The target was translation elongation factor 2 (EF-2/EF-G) from Actinomycetes, possibly a single domain of it.

Target sequence: MREAAAAAGVNLLEPIDDVTVQVPDDLVGSVMSDLAARRGRVLGTDKADEGRTVVRAEIPEVELTRYAIDLRSLSHGAGTFTRQFARYEPMPESAAARVRRSA

Starting nanobody, numbered sequentially along the chain: QVQLQESGGGLEQPGGSLRLSCATSGVDIDIQFVGWYRQAPGKQRELVATFFPEGPPYYADFVEGRFTISRDNAKNTVYLQMNGLRPEDTAVYYCHANVYDLGERKSKEYWGQGTQVTVSS

This is the structural model for those sequences.
Amino acid sequence: MREAAAAAGVNLLEPIDDVTVQVPDDLVGSVMSDLAARRGRVLGTDKADEGRTVVRAEIPEVELTRYAIDLRSLSHGAGTFTRQFARYEPMPESAAARVRRSA
Amino acid sequence: QVQLQESGGGLEQPGGSLRLSCATSGVDIDIQFVGWYRQAPGKQRELVATFFPEGPPYYADFVEGRFTISRDNAKNTVYLQMNGLRPEDTAVYYCHANVYDLGERKSKEYWGQGTQVTVSS
């Protein structure tokens, strides 16, 4: 149930995904900045194959709508990612306000 | 609110060591994205080392095992131990925090004023 009773003053809920992004080491900073700009919480990194790093983050699912395209552009095709639903969380008021204006 | 104050920079010879300190307030360094960036003259600011909320700290490739990030939660202080210093390590080193507000799901970045590290050639 993603919809909340906004008219009754309760917060809307939105799905949050666990995301991993694998990129060449020199793109880690750019990936972290991009994820943060899409309301992502960067949780950590792990070493992957030589010269590559996995970045782990939690991100609202709505912010991932274009991510495959955006990552390909940012990484010049070298990046890959996975995503998995983690949980629902209350939608923050700033994000909820944007949803209301767009509707 | 959030304040970051670096110290410990100075002049060193190649192969020498320095320990940088970042005194923090208004941030929980145990669970936040907190670390060090540097900026050499004419270059862009680059990540050196950082703690994350989970897992081990991250080090940039150019560190090559020479630097170690650590923290003392009781003192709210983050350290960068720099060994094997080289002239190319010459830069202003900045303490950085990315404070993530879970309620707003929004990042806000904070920077210290920087501390100069100079390694003579």
């Amino acid at each position: 149930m993603r919809e909340a009773a906004a008219a009754a003053g309760v917060n809307l809920l939105e799905p949050i995904d666990d995301v991993t992004v694998q990129v060449p080491d020199d793109l880690v900073g750019s990936v972290m900045s991009d994820l943060a700009a899409r309301r992502g919480r960067v949780l950590g990194t792990d070493k992957a194959d030589e010269g590559r790093t996995v970045v782990r983050a939690e991100i609202p699912e709505v912010e991932l709508t274009r991510y495959a395209i955006d990552l390909r552009s940012l990484s010049h095709g070298a990046g890959t990612f996975t995503r998995q639903f983690a949980r629902y969380e209350p939608m923050p008021e700033s994000a909820a306000a944007r949803v209301r204006r767009s509707a | 609110q959030v304040q970051l104050q670096e110290s410990g920079g100075g002049l060193e010879q190649p192969g020498g060591s320095l320990r940088l300190s970042c005194a923090t307030s208004g941030v929980d360094i145990d669970i936040q994205f907190v670390g060090w960036y540097r900026q050499a003259p004419g270059k862009q600011r680059e990540l050196v080392a950082t703690f994350f909320p989970e897992g081990p700290p991250y080090y940039a490739d150019f560190v090559e095992g020479r630097f170690t990030i650590s923290r003392d939660n009781a003192k709210n202080t983050v350290y960068l131990q720099m060994n094997g210093l080289r002239p190319e390590d010459t830069a202003v080193y900045y303490c950085h925090a990315n404070v993530y507000d879970l309620g707003e799901r929004k990042s806000k970045e904070y920077w210290g004023q920087g501390t100069q590290v100079t390694v003579s050639s």

All structures and outcomes here were computed rather than measured, so real binding may differ.

The first design, Y100W+L102D, was predicted to diminish binding greatly, and could not be placed reliably on the target. In CDR3, Y100 had lain against the target's R39, G40 and R41, hydrogen bonding to the R39 backbone, while L102 rested on R41. A bulkier ring or the loss of leucine's nonpolar surface may have spoiled that fit.

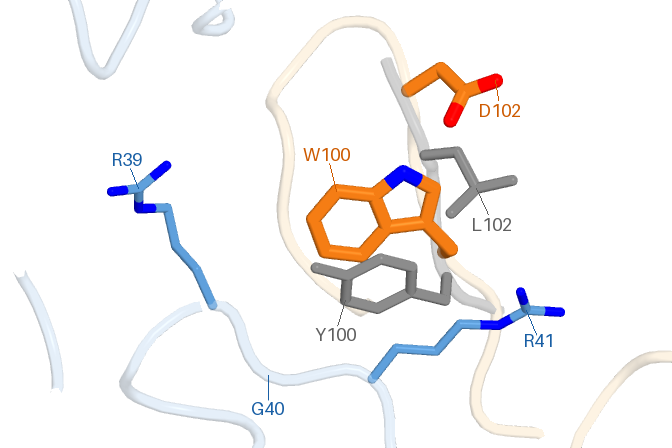
Y100W+L102D near target R39, G40 and R41, with old side chains gray, new ones orange and target residues blue. In every panel, a dashed line is a polar contact in that particular model; a bond that most other predictions lack is treated as absent in the text.

With E54D+S107Y, predicted affinity fell far below the starting level, and the pose became uncertain. E54 in CDR2 had paired its backbone with target L43 and formed a salt bridge with target R56, which a shorter aspartate might struggle to reach. Tyrosine may also have been too large where S107 had grazed target A36 and G40.

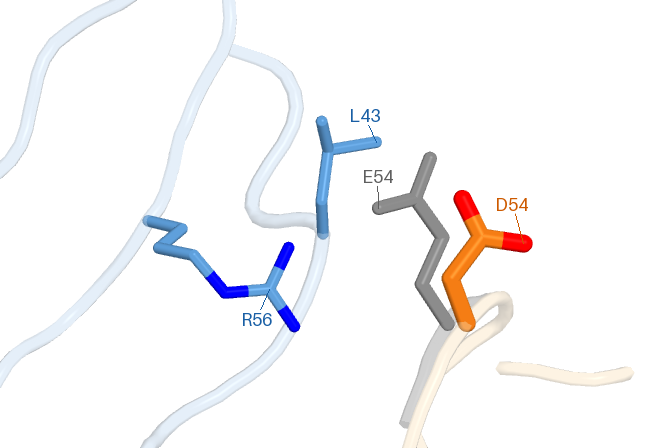
E54D near target L43 and R56.

E54I+Y58G gave much lower predicted affinity than the start, with no dependable pose. Isoleucine could not keep the salt bridge, and glycine removed the CDR2 ring that had covered target V28 and T45.

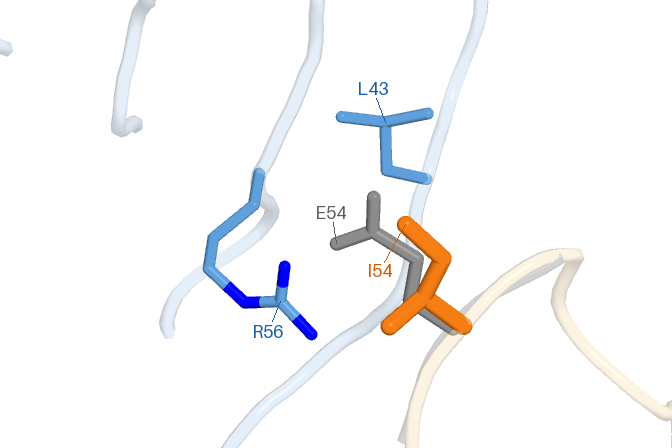
E54I near target L43 and R56.

For Y100D+G103F, predicted affinity decreased sharply from the start, and no convincing complex formed. Aspartate might seem to suit the target's R39 and R41, but it sacrificed the ring lying along them. Phenylalanine also added bulk where G103 had skimmed target P92, so either substitution could have been responsible.

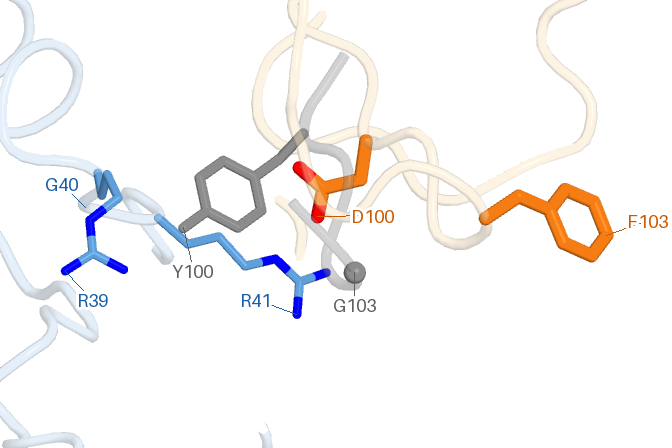
Y100D+G103F near target R39, G40 and R41.

Q32N+E104T+K106E+E109D was predicted to boost binding and became the best design so far. Unlike the lysine before it, E106 settled against target R39, plausibly helped by its negative charge. T104 remained peripheral, near target R39 and P92, and binder positions 32 and 109 still made no lasting contact. Elsewhere, hydrogen bonds appeared from the binder's I31 backbone to target R41, and from binder S107 to the target's A36 backbone.

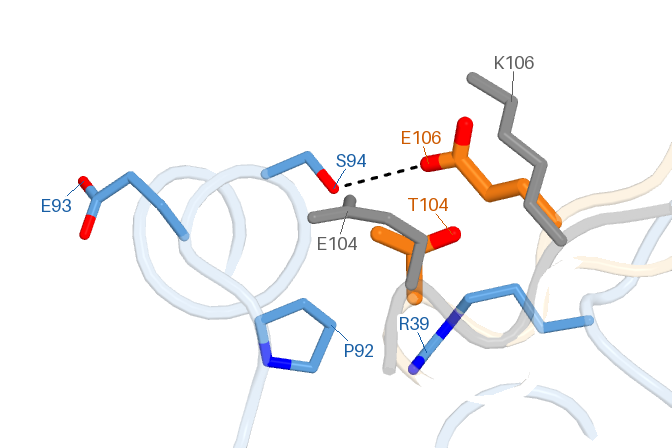
E104T+K106E near target R39, P92, E93 and S94.

Adding V34I+E54R increased predicted affinity again, and both substitutions were carried forward. Position 34 stayed out of contact, while R54 gave up the backbone pairing and salt bridge and only brushed target L43. The binder also lost the I31 hydrogen bond and P53's close contact with target R41 and L43. However, its N32 now hydrogen bonded to the backbone of target G40 and V42, and its D61 formed a salt bridge with target K47. This rearrangement apparently outweighed the losses.

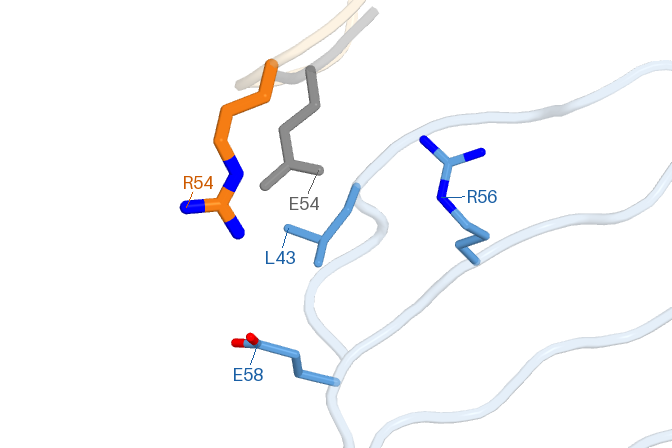
E54R near target L43, R56 and E58.

F33N+R105E made predicted affinity far lower than in the best design so far, leaving the pose unresolved. F33 in CDR1 had covered target M32, A36 and V42, a nonpolar patch ill suited to asparagine. R105 in CDR3 had lain against target I16, R39 and P60 and formed a salt bridge with E89, which glutamate would tend to repel.

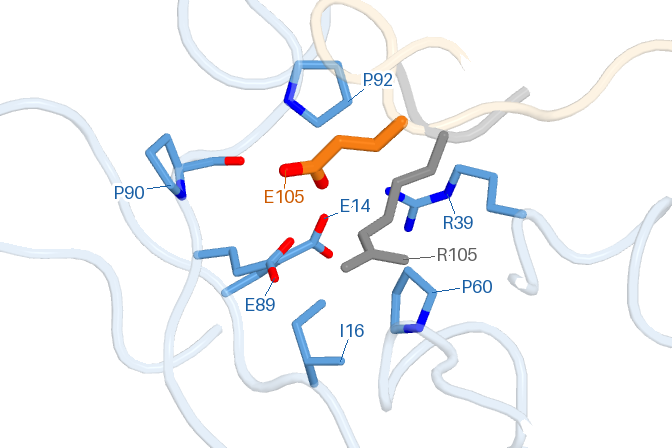
R105E near target I16, R39, P60 and E89.

F52Y+R54H was predicted to diminish binding severely, with no trustworthy placement. F52 in CDR2 had fitted against target M32 and the strand from V42 to T45, where an added hydroxyl may have lacked room or a partner. Histidine replaced an arginine with little contact, though its role could not be separated.

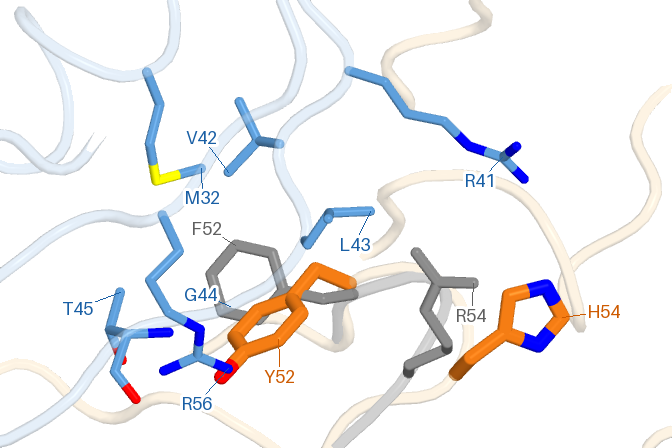
F52Y+R54H near target M32, V42 to T45 and R56.

With P53G+T104S, predicted affinity dropped steeply and the complex was poorly defined. P53 had only grazed target R41 and V42, and T104 had rested on target P92. These modest contacts hardly explained the drop, although glycine may have loosened CDR2.

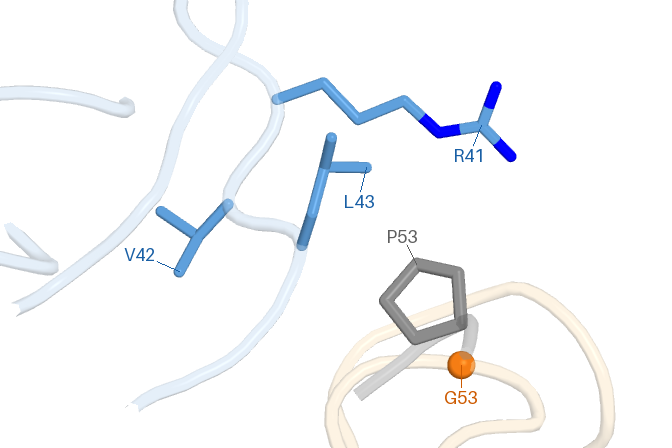
P53G near target R41, V42 and L43.

R54H+Y100F+R105N likewise gave far lower predicted affinity and no reliable pose. Phenylalanine retained the ring that had met target R41, and position 54 had little contact to lose. Suspicion therefore fell on asparagine, which lacked R105's reach and its charge for pairing with target E89.

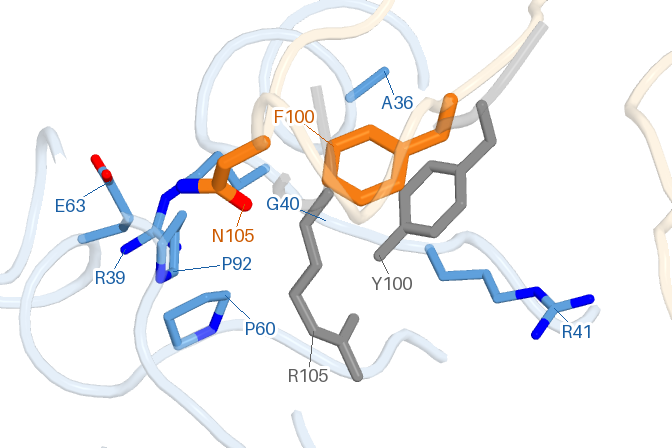
R105N+Y100F near target R39, G40, R41 and P60.

Under F33L+P53K+R54K+Y100S, predicted affinity decreased greatly and the nanobody bound in a different modelled pose. L33 met target M32 and S33 but no longer A36 and V42, while S100 left target R41 to skim A36 and A37. K53 reached target A36 and the G40 backbone, and K54 had no stable partner. Losing both aromatic rings may have unseated the original arrangement.

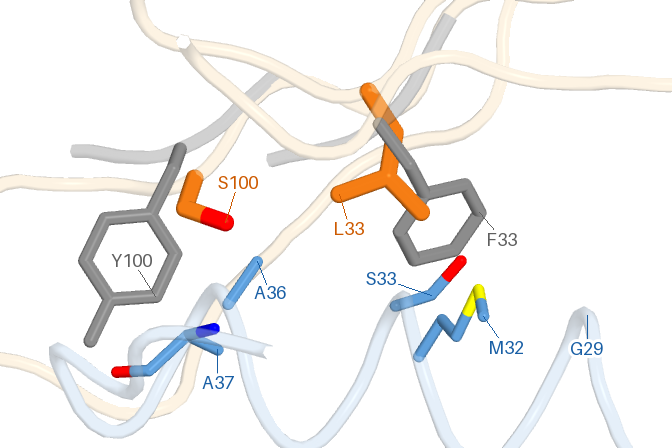
F33L+Y100S near target M32, S33, A36 and A37.

R54K+R105N was predicted to weaken binding drastically, and its pose was again uncertain. Lysine preserved the charge at position 54, beside target L43, so losing R105's nonpolar contacts and salt bridge seemed the likelier cause. Still, position 105 was never changed alone.

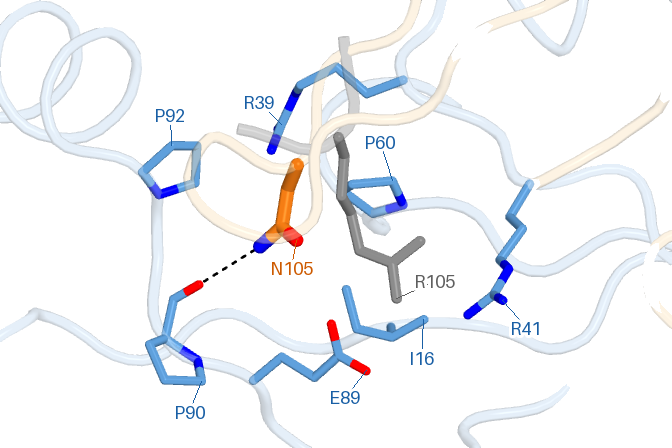
R105N near target I16, R39, P60 and E89.

Predicted affinity rose with P53V+S107G, which became the best design so far. V53 shed proline's light contacts. G107 formed a backbone-to-backbone hydrogen bond with target A36, perhaps because removing the side chain let CDR3 approach that helix. The binder's D109 gained a hydrogen bond to target S33, its framework L47 met target V28, and its R105 shifted from target P60 to P92. Binder D61 also eased away from the like-charged target D25.

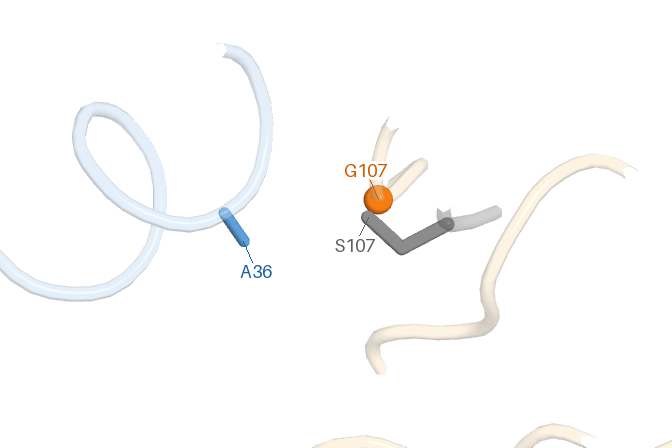
S107G near target A36.

On that background, T104K+D109S lowered predicted affinity. Like threonine, K104 only skimmed target R39 and P92, but S109 lost the hydrogen bond to target S33, possibly because serine was too short. New contacts from binder N32 to target R41 and from binder Y58 to the target's D25 backbone evidently did not compensate.

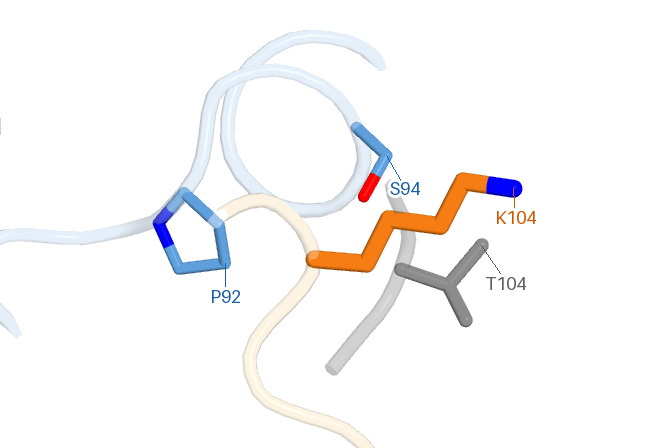
T104K near target P92 and S94.

I29S+Y100F+G103S was predicted to boost binding over the best design so far, and was kept. F100 lay against target G40 as well as R41, while S103 extended a light contact with target P92 to E93 and S94. Position 29 stayed out of contact, but its neighbor D30 gained a salt bridge with target R41. Y100F was thus tolerated here, suggesting that its companions had caused the earlier loss.

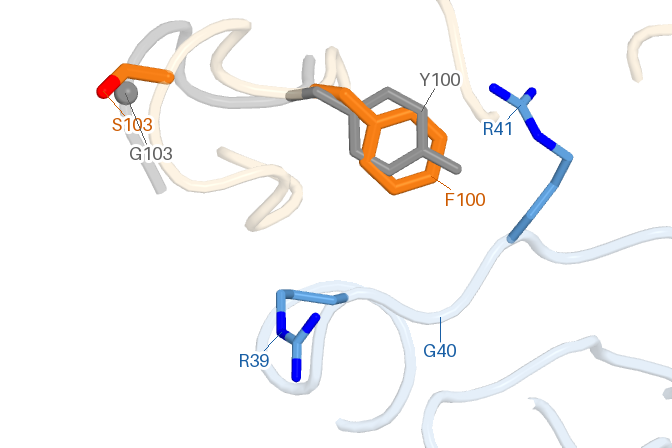
Y100F+G103S near target R39, G40 and R41.

N32I+T50L+N98I+T104H sharply decreased predicted affinity, leaving no credible pose. Isoleucine could not reproduce N32's side-chain hydrogen bonding to the backbone of target G40 and V42. The other substitutions added bulk where T50 had met target M32, N98 had grazed target A36, and T104 had skimmed the region around target P92, so crowding may also have contributed.

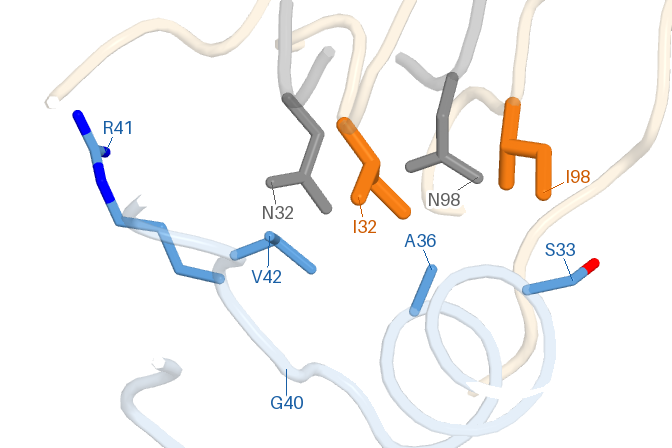
N32I+N98I near target S33, A36, G40, R41 and V42.

The best design overall was the one completed by I29S+Y100F+G103S, which also carried Q32N+E104T+K106E+E109D, V34I+E54R and P53V+S107G. Its predicted affinity was far higher than at the start, and its interface was confidently modelled.

Final sequence: QVQLQESGGGLEQPGGSLRLSCATSGVDSDINFIGWYRQAPGKQRELVATFFVRGPPYYADFVEGRFTISRDNAKNTVYLQMNGLRPEDTAVYYCHANVFDLSTREGKDYWGQGTQVTVSS

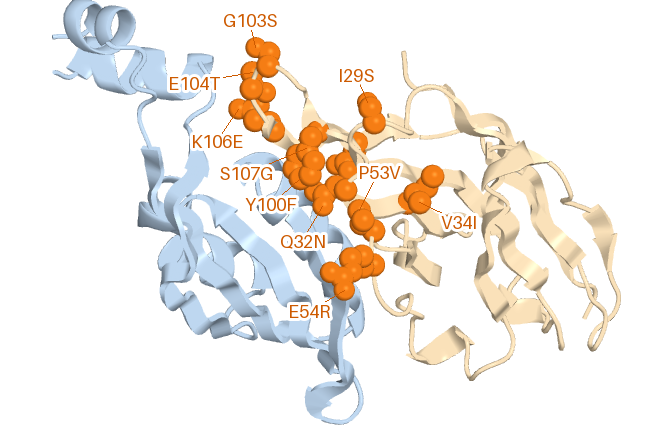
The final complex, with the target pale blue, the binder pale orange and side chains differing from the start as orange spheres.

Because substitutions always came in groups, the preferences at individual positions remained inferences. The predictions favored an aromatic core on the binder: F33 and F52 over the target's M32 and V42, Y58 over its V28 and T45, and F100 along its G40 and R41, supported by L47 and a compact T50. They also favored hydrogen bonds to exposed target backbone, from asparagine at binder position 32 to G40 and V42 and from glycine at 107 to A36. Around this core, they favored aspartates at binder positions 30, 61 and 109, facing target R41, K47 and S33, and a long arginine at 105 against target R39 and P92.

The predictions disfavored designs that removed the core rings, enlarged those at 52 or 100, replaced N32 or R105, shortened D109, or put large aromatics at 103 or 107. The starting salt bridge to target R56, by contrast, appeared dispensable once the binder gained a hold on the target's backbone around G40 and V42.